The target is a glutaredoxin domain-containing protein.

Target sequence: MADIPIVYTLTVCPACDALRAAWKREGIEYEERRVDQSQDTLDEALDYADTVPIIIHPDGKVEVGFKGMTG

Starting antibody Fv, numbered sequentially along each chain: VH: QVQLVQSGGGVVQPRRSLRLSCAASGFTFSSYEMHWVRQAPGKGLEWVAVITYDGGSTYYADSVKGRFTVSRDNSKNTLYLQMNSLRAEDTSVYYCAREKRDSPSGYNLGAPFDTWGQGTLVTVSS VL: QPVLTQPPSASGSPGQRVTISCSGSSSLSSKTRINWYQQLPGTAPKLLIYSNNNRPSGVPDRFSGSKSGTSASLAISGLQSEDEAVYYCAAPQDVLDSSTVFGGGTKLTVL

In silico complex, binder last:
């Protein structure tokens, strides 16, 4: 199990930018996986949802979107 | 109501230029990726270009790279396609298209185009 | 580079069910989402189905989509004369440049 959240994102994505800014401000460490940088990463994300951001929490909970901004 | 209204087409000679416009209304234009798609007479659809919601990145089909420039003015809710060095094979109806956003504002990873302009005919003829 | 292959034509009688296939080349990921567009004569394309099987608001439920591996299908039940159109499948072509590939289109004739 991951010790920090994993987040699937697009490089150009307003909802993803909101997450990046908020979590940087709050000091939350996470592993970002950009789906526009490899097909394998995109295929991983597509197993969870049709949209980004996708947050995989350390406890296994999957959250699609950020503060109501999705996807 | 969501609408894309196009203008700027016409008949031009080879090696000349045209600029197409696509005026948006009924939605927050600055939140949407925008695309150009063309269709040669009697032929299928061909993707041409995309511009990100903020105008920060642009991408082009190989067939138009270096000749066409997509741009946007978010203060005027307008998308543009500057077409330089036009060739006979560029003759097409050109459509602007909005990339779908899932509610409330996320991307759909299939990149569907949920709103299309009416099309603008560009004829490149000597 | 992915290629989407459609039959050039299809036909059916009013009230019948018609399917239109869309076959992806081997370079297409089996997880890639397929969209479908309807183009009525003389008009712009209209989004009919997105992400394999979702209908946008305003599209009748007699239109449905499915996908298995790299092959997708559009089904039209209760065929009507106004369904006479060209149908295109589409998919993201390259994750690096946000490009889209379209199938060649299937002209549906209602007899």
């Amino acid at each position: 199990m991951a010790d920090i959240p994993i987040v699937y994102t697009l490089t150009v994505c307003p909802a993803c930018d909101a997450l990046r800014a908020a979590w940087k401000r709050e000091g939350i460490e996470y592993e970002e996986r950009r789906v526009d940088q490899s097909q394998d990463t995109l295929d991983e994300a597509l197993d969870y949802a049709d949209t980004v951001p996708i947050i995989i929490h350390p406890d296994g909970k999957v959250e699609v979107g950020f503060k109501g901004m999705t996807g | 109501q969501v609408q894309l209204v196009q203008s700027g087409g016409g008949v031009v000679q080879p090696r000349r230029s045209l600029r197409l416009s696509c005026a948006a209304s009924g939605f927050t234009f600055s939140s949407y990726e925008m695309h150009w798609v063309r269709q040669a007479p009697g032929k299928g659809l061909e993707w041409v270009a995309v511009i990100t919601y903020d105008g920060g990145s642009t991408y082009y089909a190989d067939s138009v790279k270096g000749r066409f420039t997509v741009s946007r003015d978010n203060s005027k809710n307008t998308l543009y396609l500057q077409m330089n060095s036009l060739r006979a094979e560029d003759t097409s109806v050109y459509y602007c298209a909005r990339e779908k956003r899932d509610s409330p504002s996320g991307y759909n990873l299939g990149a569907p185009f949920d709103t299309w302009g009416q099309g603008t005919l560009v004829t490149v003829s000597s | 580079q992915p290629v989407l292959t459609q039959p050039p034509s299809a036909s059916g009688s009013p009230g019948q069910r018609v399917t239109i296939s869309c076959s992806g080349s081997s370079s297409l990921s089996s997880k890639t989402r397929i969209n479908w567009y309807q183009q009525l004569p003389g008009t712009a394309p209209k989004l009919l189905i997105y992400s394999n099987n979702n209908r946008p608001s305003g599209v009748p439920d007699r239109f449905s989509g499915s996908k298995s591996g790299t092959s997708a299908s559009l089904a039209i039940s209760g065929l009507q004369s106004e369904d006479e159109a060209v149908y295109y499948c589409a998919a993201p072509q390259d994750v690096l440049d946000s490009s889209t590939v379209f199938g060649g289109g299937t002209k549906l004739t209602v007899l």

Every structure and binding effect here was computed, not measured.

The first step, heavy p.Leu109His, replaced a CDR-H3 leucine that lay against target Leu10, Leu42, Leu46, Asp50, Thr51 and Val52 and shared a backbone hydrogen bond with Asp50. The predicted effect was strongly negative, and the starting design remained the incumbent. No reliable pose emerged, probably because a polar ring suited this largely hydrophobic patch poorly.

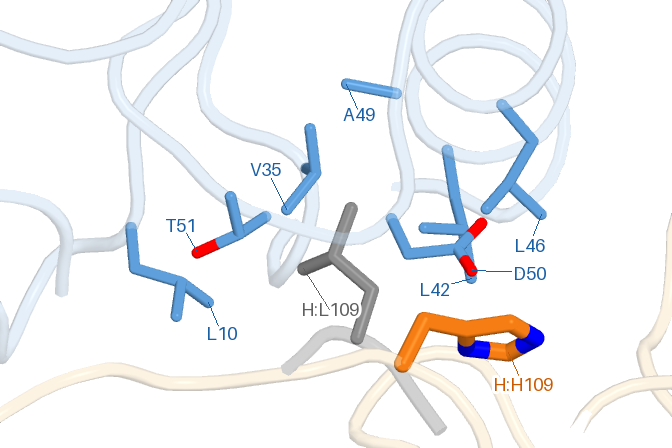
Heavy p.Leu109His near target Leu42, Leu46 and Asp50, with the old side chain gray, the new one orange and target residues blue. Only one of the repeated predictions is pictured each time, with dashes for its possible hydrogen bonds; the text goes by what most predictions agree on, which may be fewer bonds.

Next came heavy p.Ser103Met + p.Tyr107Thr + p.Leu109Gln with light p.Asn54Val. Besides the leucine, this altered heavy Ser103, whose backbone bonded to target Thr70; heavy Tyr107, which covered target Leu10, Val12, Cys13 and Pro14; and light Asn54, which grazed target Asp50. The modelled interaction got far weaker. The pose was uncertain, and lost hydrophobic packing was a plausible but unisolated cause.

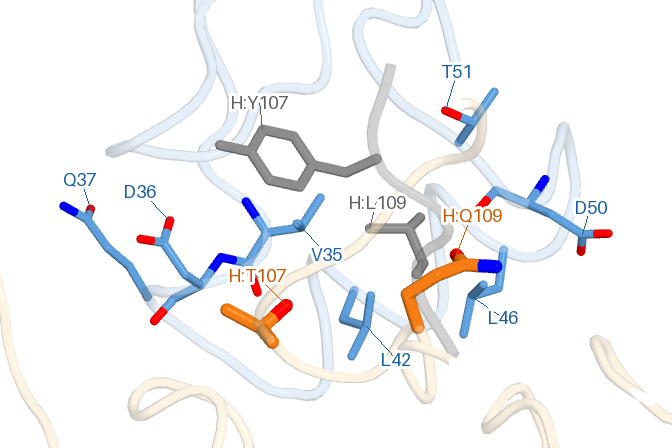
Heavy p.Tyr107Thr + p.Leu109Gln overlaid on the incumbent's pose, near target Leu42, Leu46 and Asp50.

Heavy p.Asn108Tyr changed a CDR-H3 residue that only brushed target Asp50 and Thr51. It was predicted to improve binding and was carried forward. The ring settled against target Thr51, probably burying more surface. The loop's contacts also shifted: heavy Tyr107 traded its backbone bond to target Thr51 for one to Val52 and stopped packing against Val12, while heavy Gly106 released target Thr70.

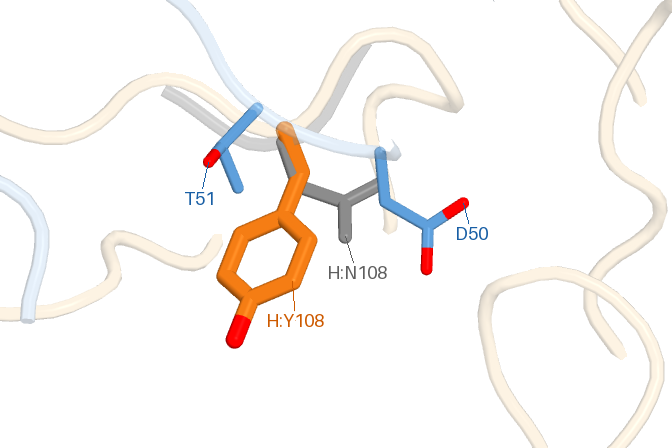
Heavy p.Asn108Tyr beside target Asp50 and Thr51.

In heavy p.Pro104Gly + p.Ser105Asn, the outgoing proline skimmed target Met69 and the serine rested on it. A predicted gain made this the incumbent. Heavy Gly104 formed a backbone hydrogen bond with target Thr70, and heavy Asn105 lightly met target Thr70 and Gly71. Glycine's flexibility and free backbone NH may have helped, though neither mutation was tested alone.

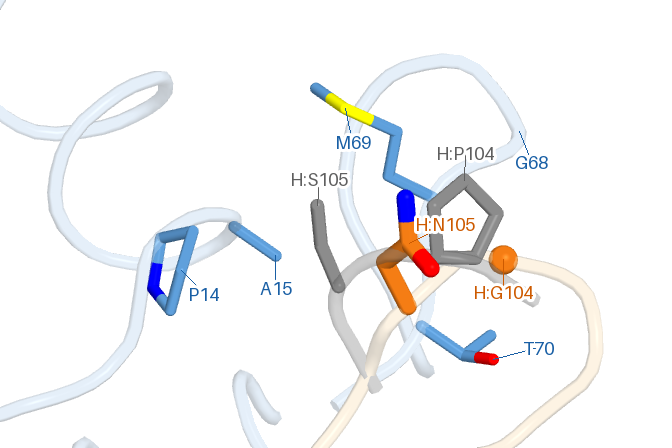
Heavy p.Pro104Gly + p.Ser105Asn near target Met69 and Thr70.

Heavy p.Gly106His added a side chain where the backbone was once again bonded to target Thr70. The modelled interaction got stronger, and the histidine was kept. It lay against target Gly65 and hydrogen-bonded to the Phe66 backbone, apparently reaching surface that glycine could not.

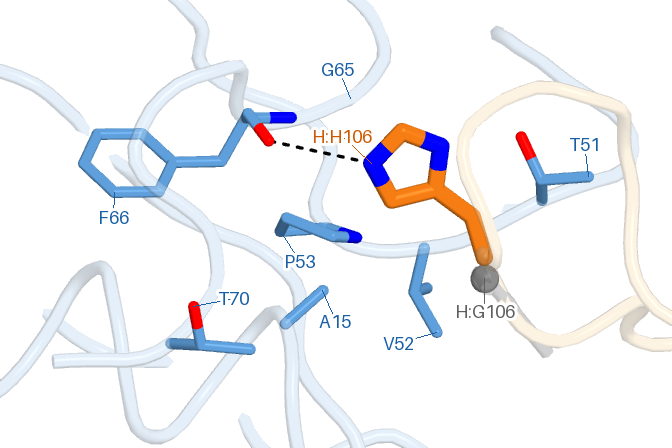
Heavy p.Gly106His near target Gly65, Phe66 and Thr70.

Light p.Ser29Asp + p.Leu96Tyr replaced a CDR-L1 serine that touched target Gln39 and hydrogen-bonded to Asp43, and a CDR-L3 leucine resting on target Gln37. The pair gave a predicted loss and was dropped. The tyrosine kept the Gln37 contact. The aspartate bonded to target Gln39 but sat close to Asp43, making charge repulsion the likely cost.

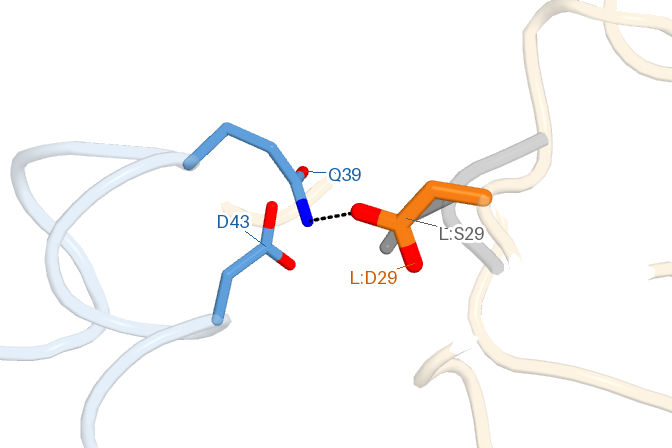
Light p.Ser29Asp beside target Gln39 and Asp43.

The following step combined heavy p.Tyr107Trp + p.Tyr108Val with light p.Arg33Tyr + p.Leu96Arg. The heavy tyrosines had covered target Leu10, Cys13, Pro14 and Thr51, and light Leu96 met target Gln37. Light Arg33, in CDR-L1, formed a salt bridge with target Asp50 while lying on Leu46 and bonding to its backbone. This variant was expected to be a much weaker binder. It had no dependable pose; removing the salt bridge was one of several possible causes.

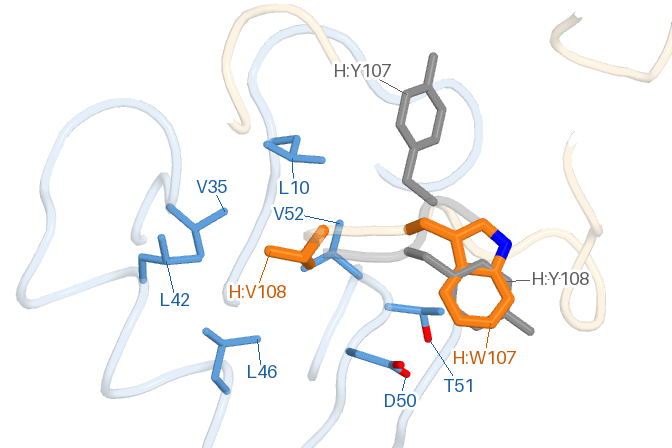
Heavy p.Tyr107Trp + p.Tyr108Val near target Leu10, Thr51 and Val52.

Heavy p.Leu109Ile put an isomer in place of the leucine seated on target Leu42, Leu46, Asp50 and Val52. The predicted loss was large. Isoleucine kept those contacts and the backbone bond and added target Thr51, although light Ser51 left target Asp50. The contacts did not explain so steep a drop.

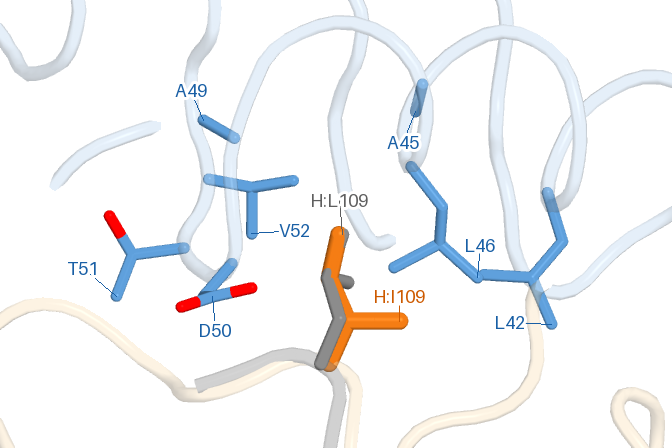
Heavy p.Leu109Ile among target Leu42, Leu46, Asp50 and Val52.

Heavy p.Arg101Leu + p.His106Ala + p.Tyr107Lys + p.Leu109Val reworked CDR-H3, where Arg101 grazed target Pro14, His106 met target Gly65 and Phe66, and Tyr107 and Leu109 held the hydrophobic patches. Predicted binding was essentially unchanged, so the incumbent stayed. Heavy Lys107 still lay along target Leu10 and Cys13, and heavy Val109 against target Leu42 and Leu46, both retaining their backbone bonds. New contacts, from heavy Tyr53 to target Asp17 and heavy Asn105 to target Pro14 and Ala15, may have offset reduced packing.

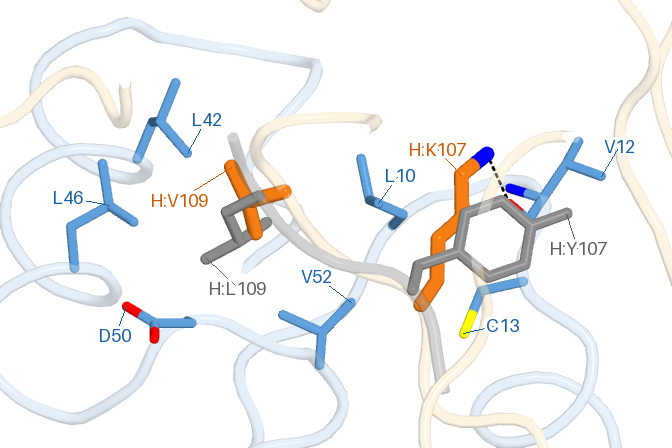
Heavy p.Tyr107Lys + p.Leu109Val near target Leu10, Cys13, Leu42 and Leu46.

Heavy p.Arg101Ser with light p.Thr32Leu changed residues in only glancing contact with target Pro14 and Leu46, respectively. The combination was predicted to impair binding severely. The serine found no lasting partner, and the leucine merely skimmed target Leu42 and Leu46. Heavy Asp102 lost target Thr51 and heavy His106 its bond to target Phe66, suggesting an indirect effect on CDR-H3 despite new contacts elsewhere.

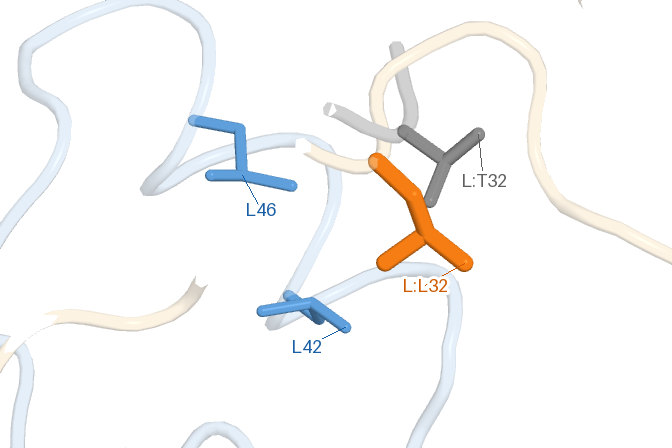
Light p.Thr32Leu beside target Leu42 and Leu46.

Heavy p.Asp102Glu with light p.Arg33Leu replaced an aspartate lying against target Thr51 and the arginine paired with target Asp50. The predicted effect was sharply negative. The glutamate made no stable contact. The leucine touched target Leu46 and Asp50 but could supply neither the salt bridge nor the hydrogen bond. Either loss could have mattered.

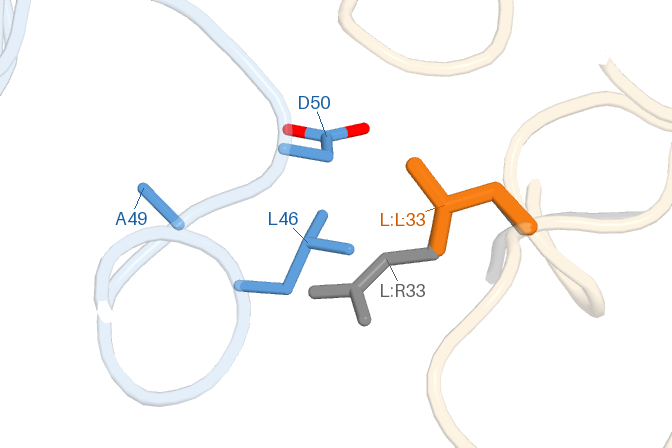
Light p.Arg33Leu near target Leu46 and Asp50.

Heavy p.Gly104Arg + p.Leu109Lys with light p.Thr32Glu + p.Asn54Arg introduced charges at the well-packed leucine and at marginal sites: heavy Gly104 by now only brushed target Met69, light Thr32 target Leu46, and light Asn54 target Asp50. A large predicted loss followed, with no trustworthy pose. Burying lysine among the target's leucines was probably costly, though the other mutations may have contributed.

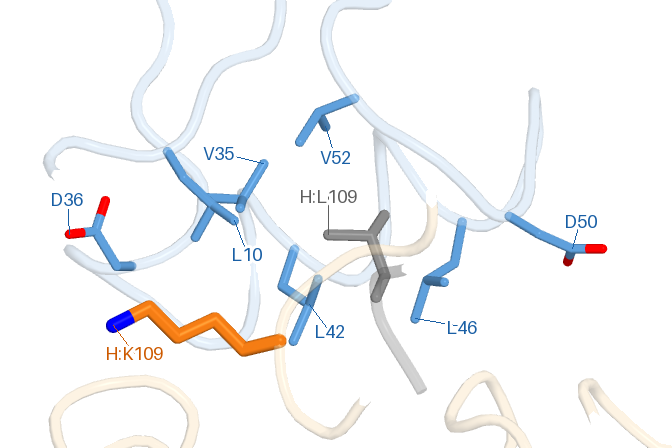
Heavy p.Leu109Lys overlaid on the incumbent's pose, near target Leu42, Leu46 and Val52.

Light p.Thr32Ile + p.Asn54Asp revisited the faint contacts with target Leu46 and Asp50. The modelled interaction got much weaker, and the pose was unresolved. The new aspartate may have repelled target Asp50, but such slight original contacts left the cause unclear.

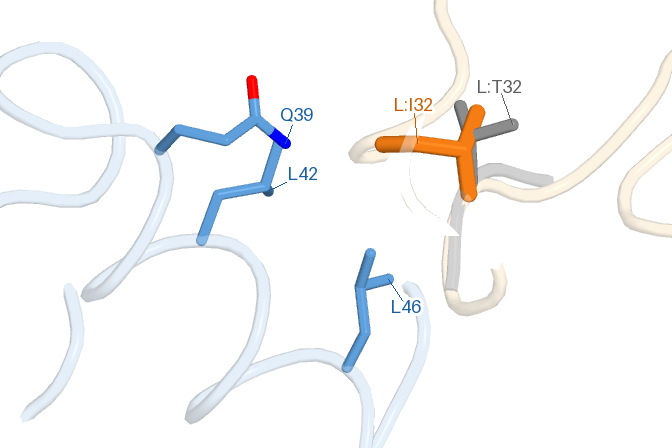
Light p.Thr32Ile near target Gln39, Leu42 and Leu46.

Heavy p.Tyr107Asn removed the ring lying on target Leu10, Cys13 and Pro14, at a position backbone-bonded to Val52. It was predicted to impair binding and was not kept. Asparagine preserved all of these except Pro14. Leaving that proline uncovered may have been the cost, since heavy Asn105 had covered it in the tolerated lysine variant.

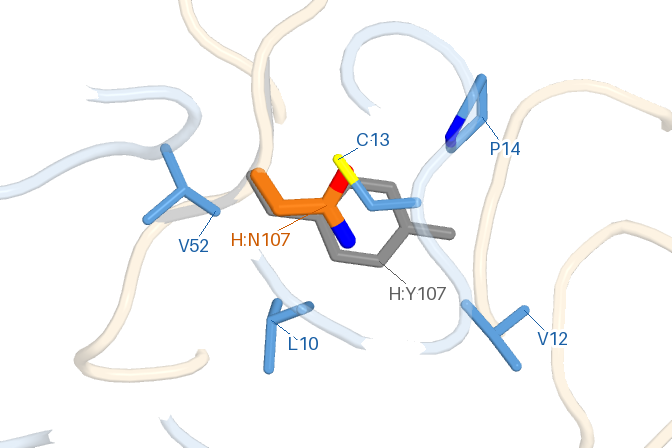
Heavy p.Tyr107Asn near target Leu10, Cys13, Pro14 and Val52.

Another step joined heavy p.Ser103Gly + p.His106Asn + p.Gly110Leu to light p.Asp94Asn. Of the old residues, only heavy His106 had steady contacts, with target Gly65 and Phe66. The predicted effect was positive, and this became the incumbent. Heavy Leu110 packed against target Leu46, heavy Asn106 moved to target Thr51, and heavy Gly103 stayed clear. Light Asn94 lightly met target Leu10, Val35, Asp36 and Leu42, while heavy Asp102 gained a hydrogen bond to target Thr51. Extra hydrophobic burial and less negative charge near an acidic surface were plausible benefits, but neither was isolated.

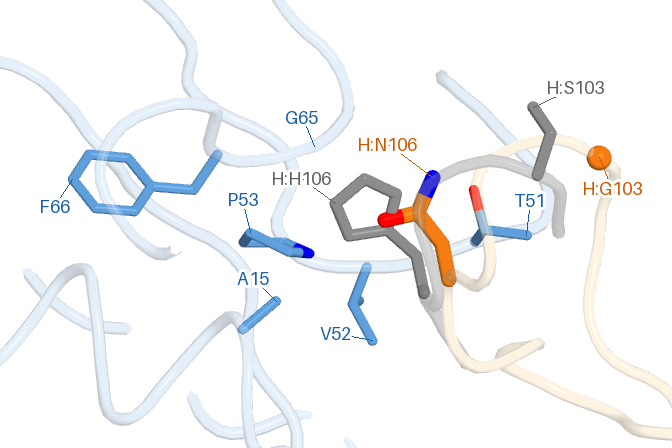
Heavy p.Ser103Gly + p.His106Asn near target Thr51, Gly65 and Phe66.

Heavy p.Asp102Leu replaced the aspartate that now both touched and hydrogen-bonded to target Thr51. The variant was expected to be a far weaker binder and was set aside. Leucine kept the packing but lost the bond. Since the glutamate-containing variant had also fared badly, a short polar side chain seemed to fit best.

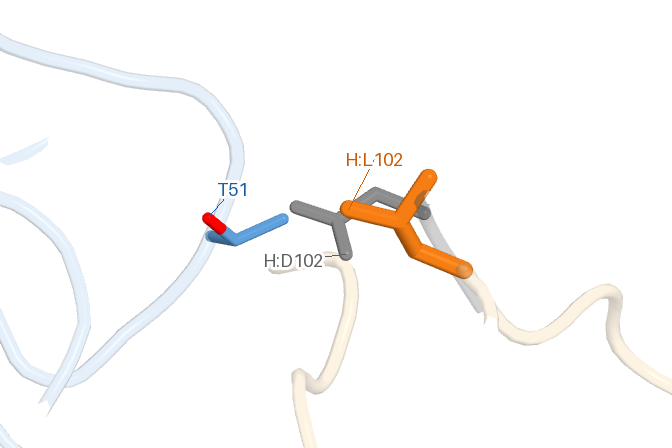
Heavy p.Asp102Leu beside target Thr51.

The best design carried heavy p.Ser103Gly + p.Pro104Gly + p.Ser105Asn + p.Gly106Asn + p.Asn108Tyr + p.Gly110Leu and light p.Asp94Asn. It had a confidently modelled interface and was predicted to bind far better than the start.

Its sequence: VH: QVQLVQSGGGVVQPRRSLRLSCAASGFTFSSYEMHWVRQAPGKGLEWVAVITYDGGSTYYADSVKGRFTVSRDNSKNTLYLQMNSLRAEDTSVYYCAREKRDGGNNYYLLAPFDTWGQGTLVTVSS VL: QPVLTQPPSASGSPGQRVTISCSGSSSLSSKTRINWYQQLPGTAPKLLIYSNNNRPSGVPDRFSGSKSGTSASLAISGLQSEDEAVYYCAAPQNVLDSSTVFGGGTKLTVL

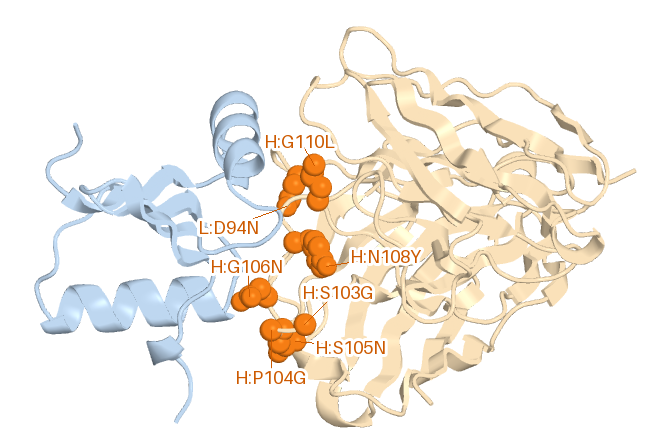
The final complex, with the target pale blue, the binder pale orange and side chains that differ from the start as orange spheres.

The predictions favored a hydrophobic CDR-H3 core, held by backbone bonds to target Asp50 and Val52. Heavy 109 preferred leucine against target Leu42, Leu46 and Val52: polar or charged replacements accompanied large losses, isoleucine also fared badly, and valine was tolerated in the one combination tried. Tyrosine suited heavy 107, over target Leu10 and Pro14, and heavy 108, over target Thr51, where heavy Asp102 added a hydrogen bond. Heavy Leu110 extended the packing on target Leu46, and heavy 104 to 106 offered room for change.

Around that core, the favored designs met the target's acidic residues with positive charges or hydrogen-bond donors: light Arg33 at Asp50, light Lys31 at Asp47 and light Ser29 at Asp43. Heavy Thr52 and Tyr53 covered target Val12, while light Val95 and Leu96 lay along the target's Asp36 to Leu42 stretch. The predictions argued against adding acids beside the target's aspartates or giving up the light Arg33 salt bridge. They also suggested caution at light Thr32 and Asn54, where every variant tried, always a combination, brought a large predicted loss.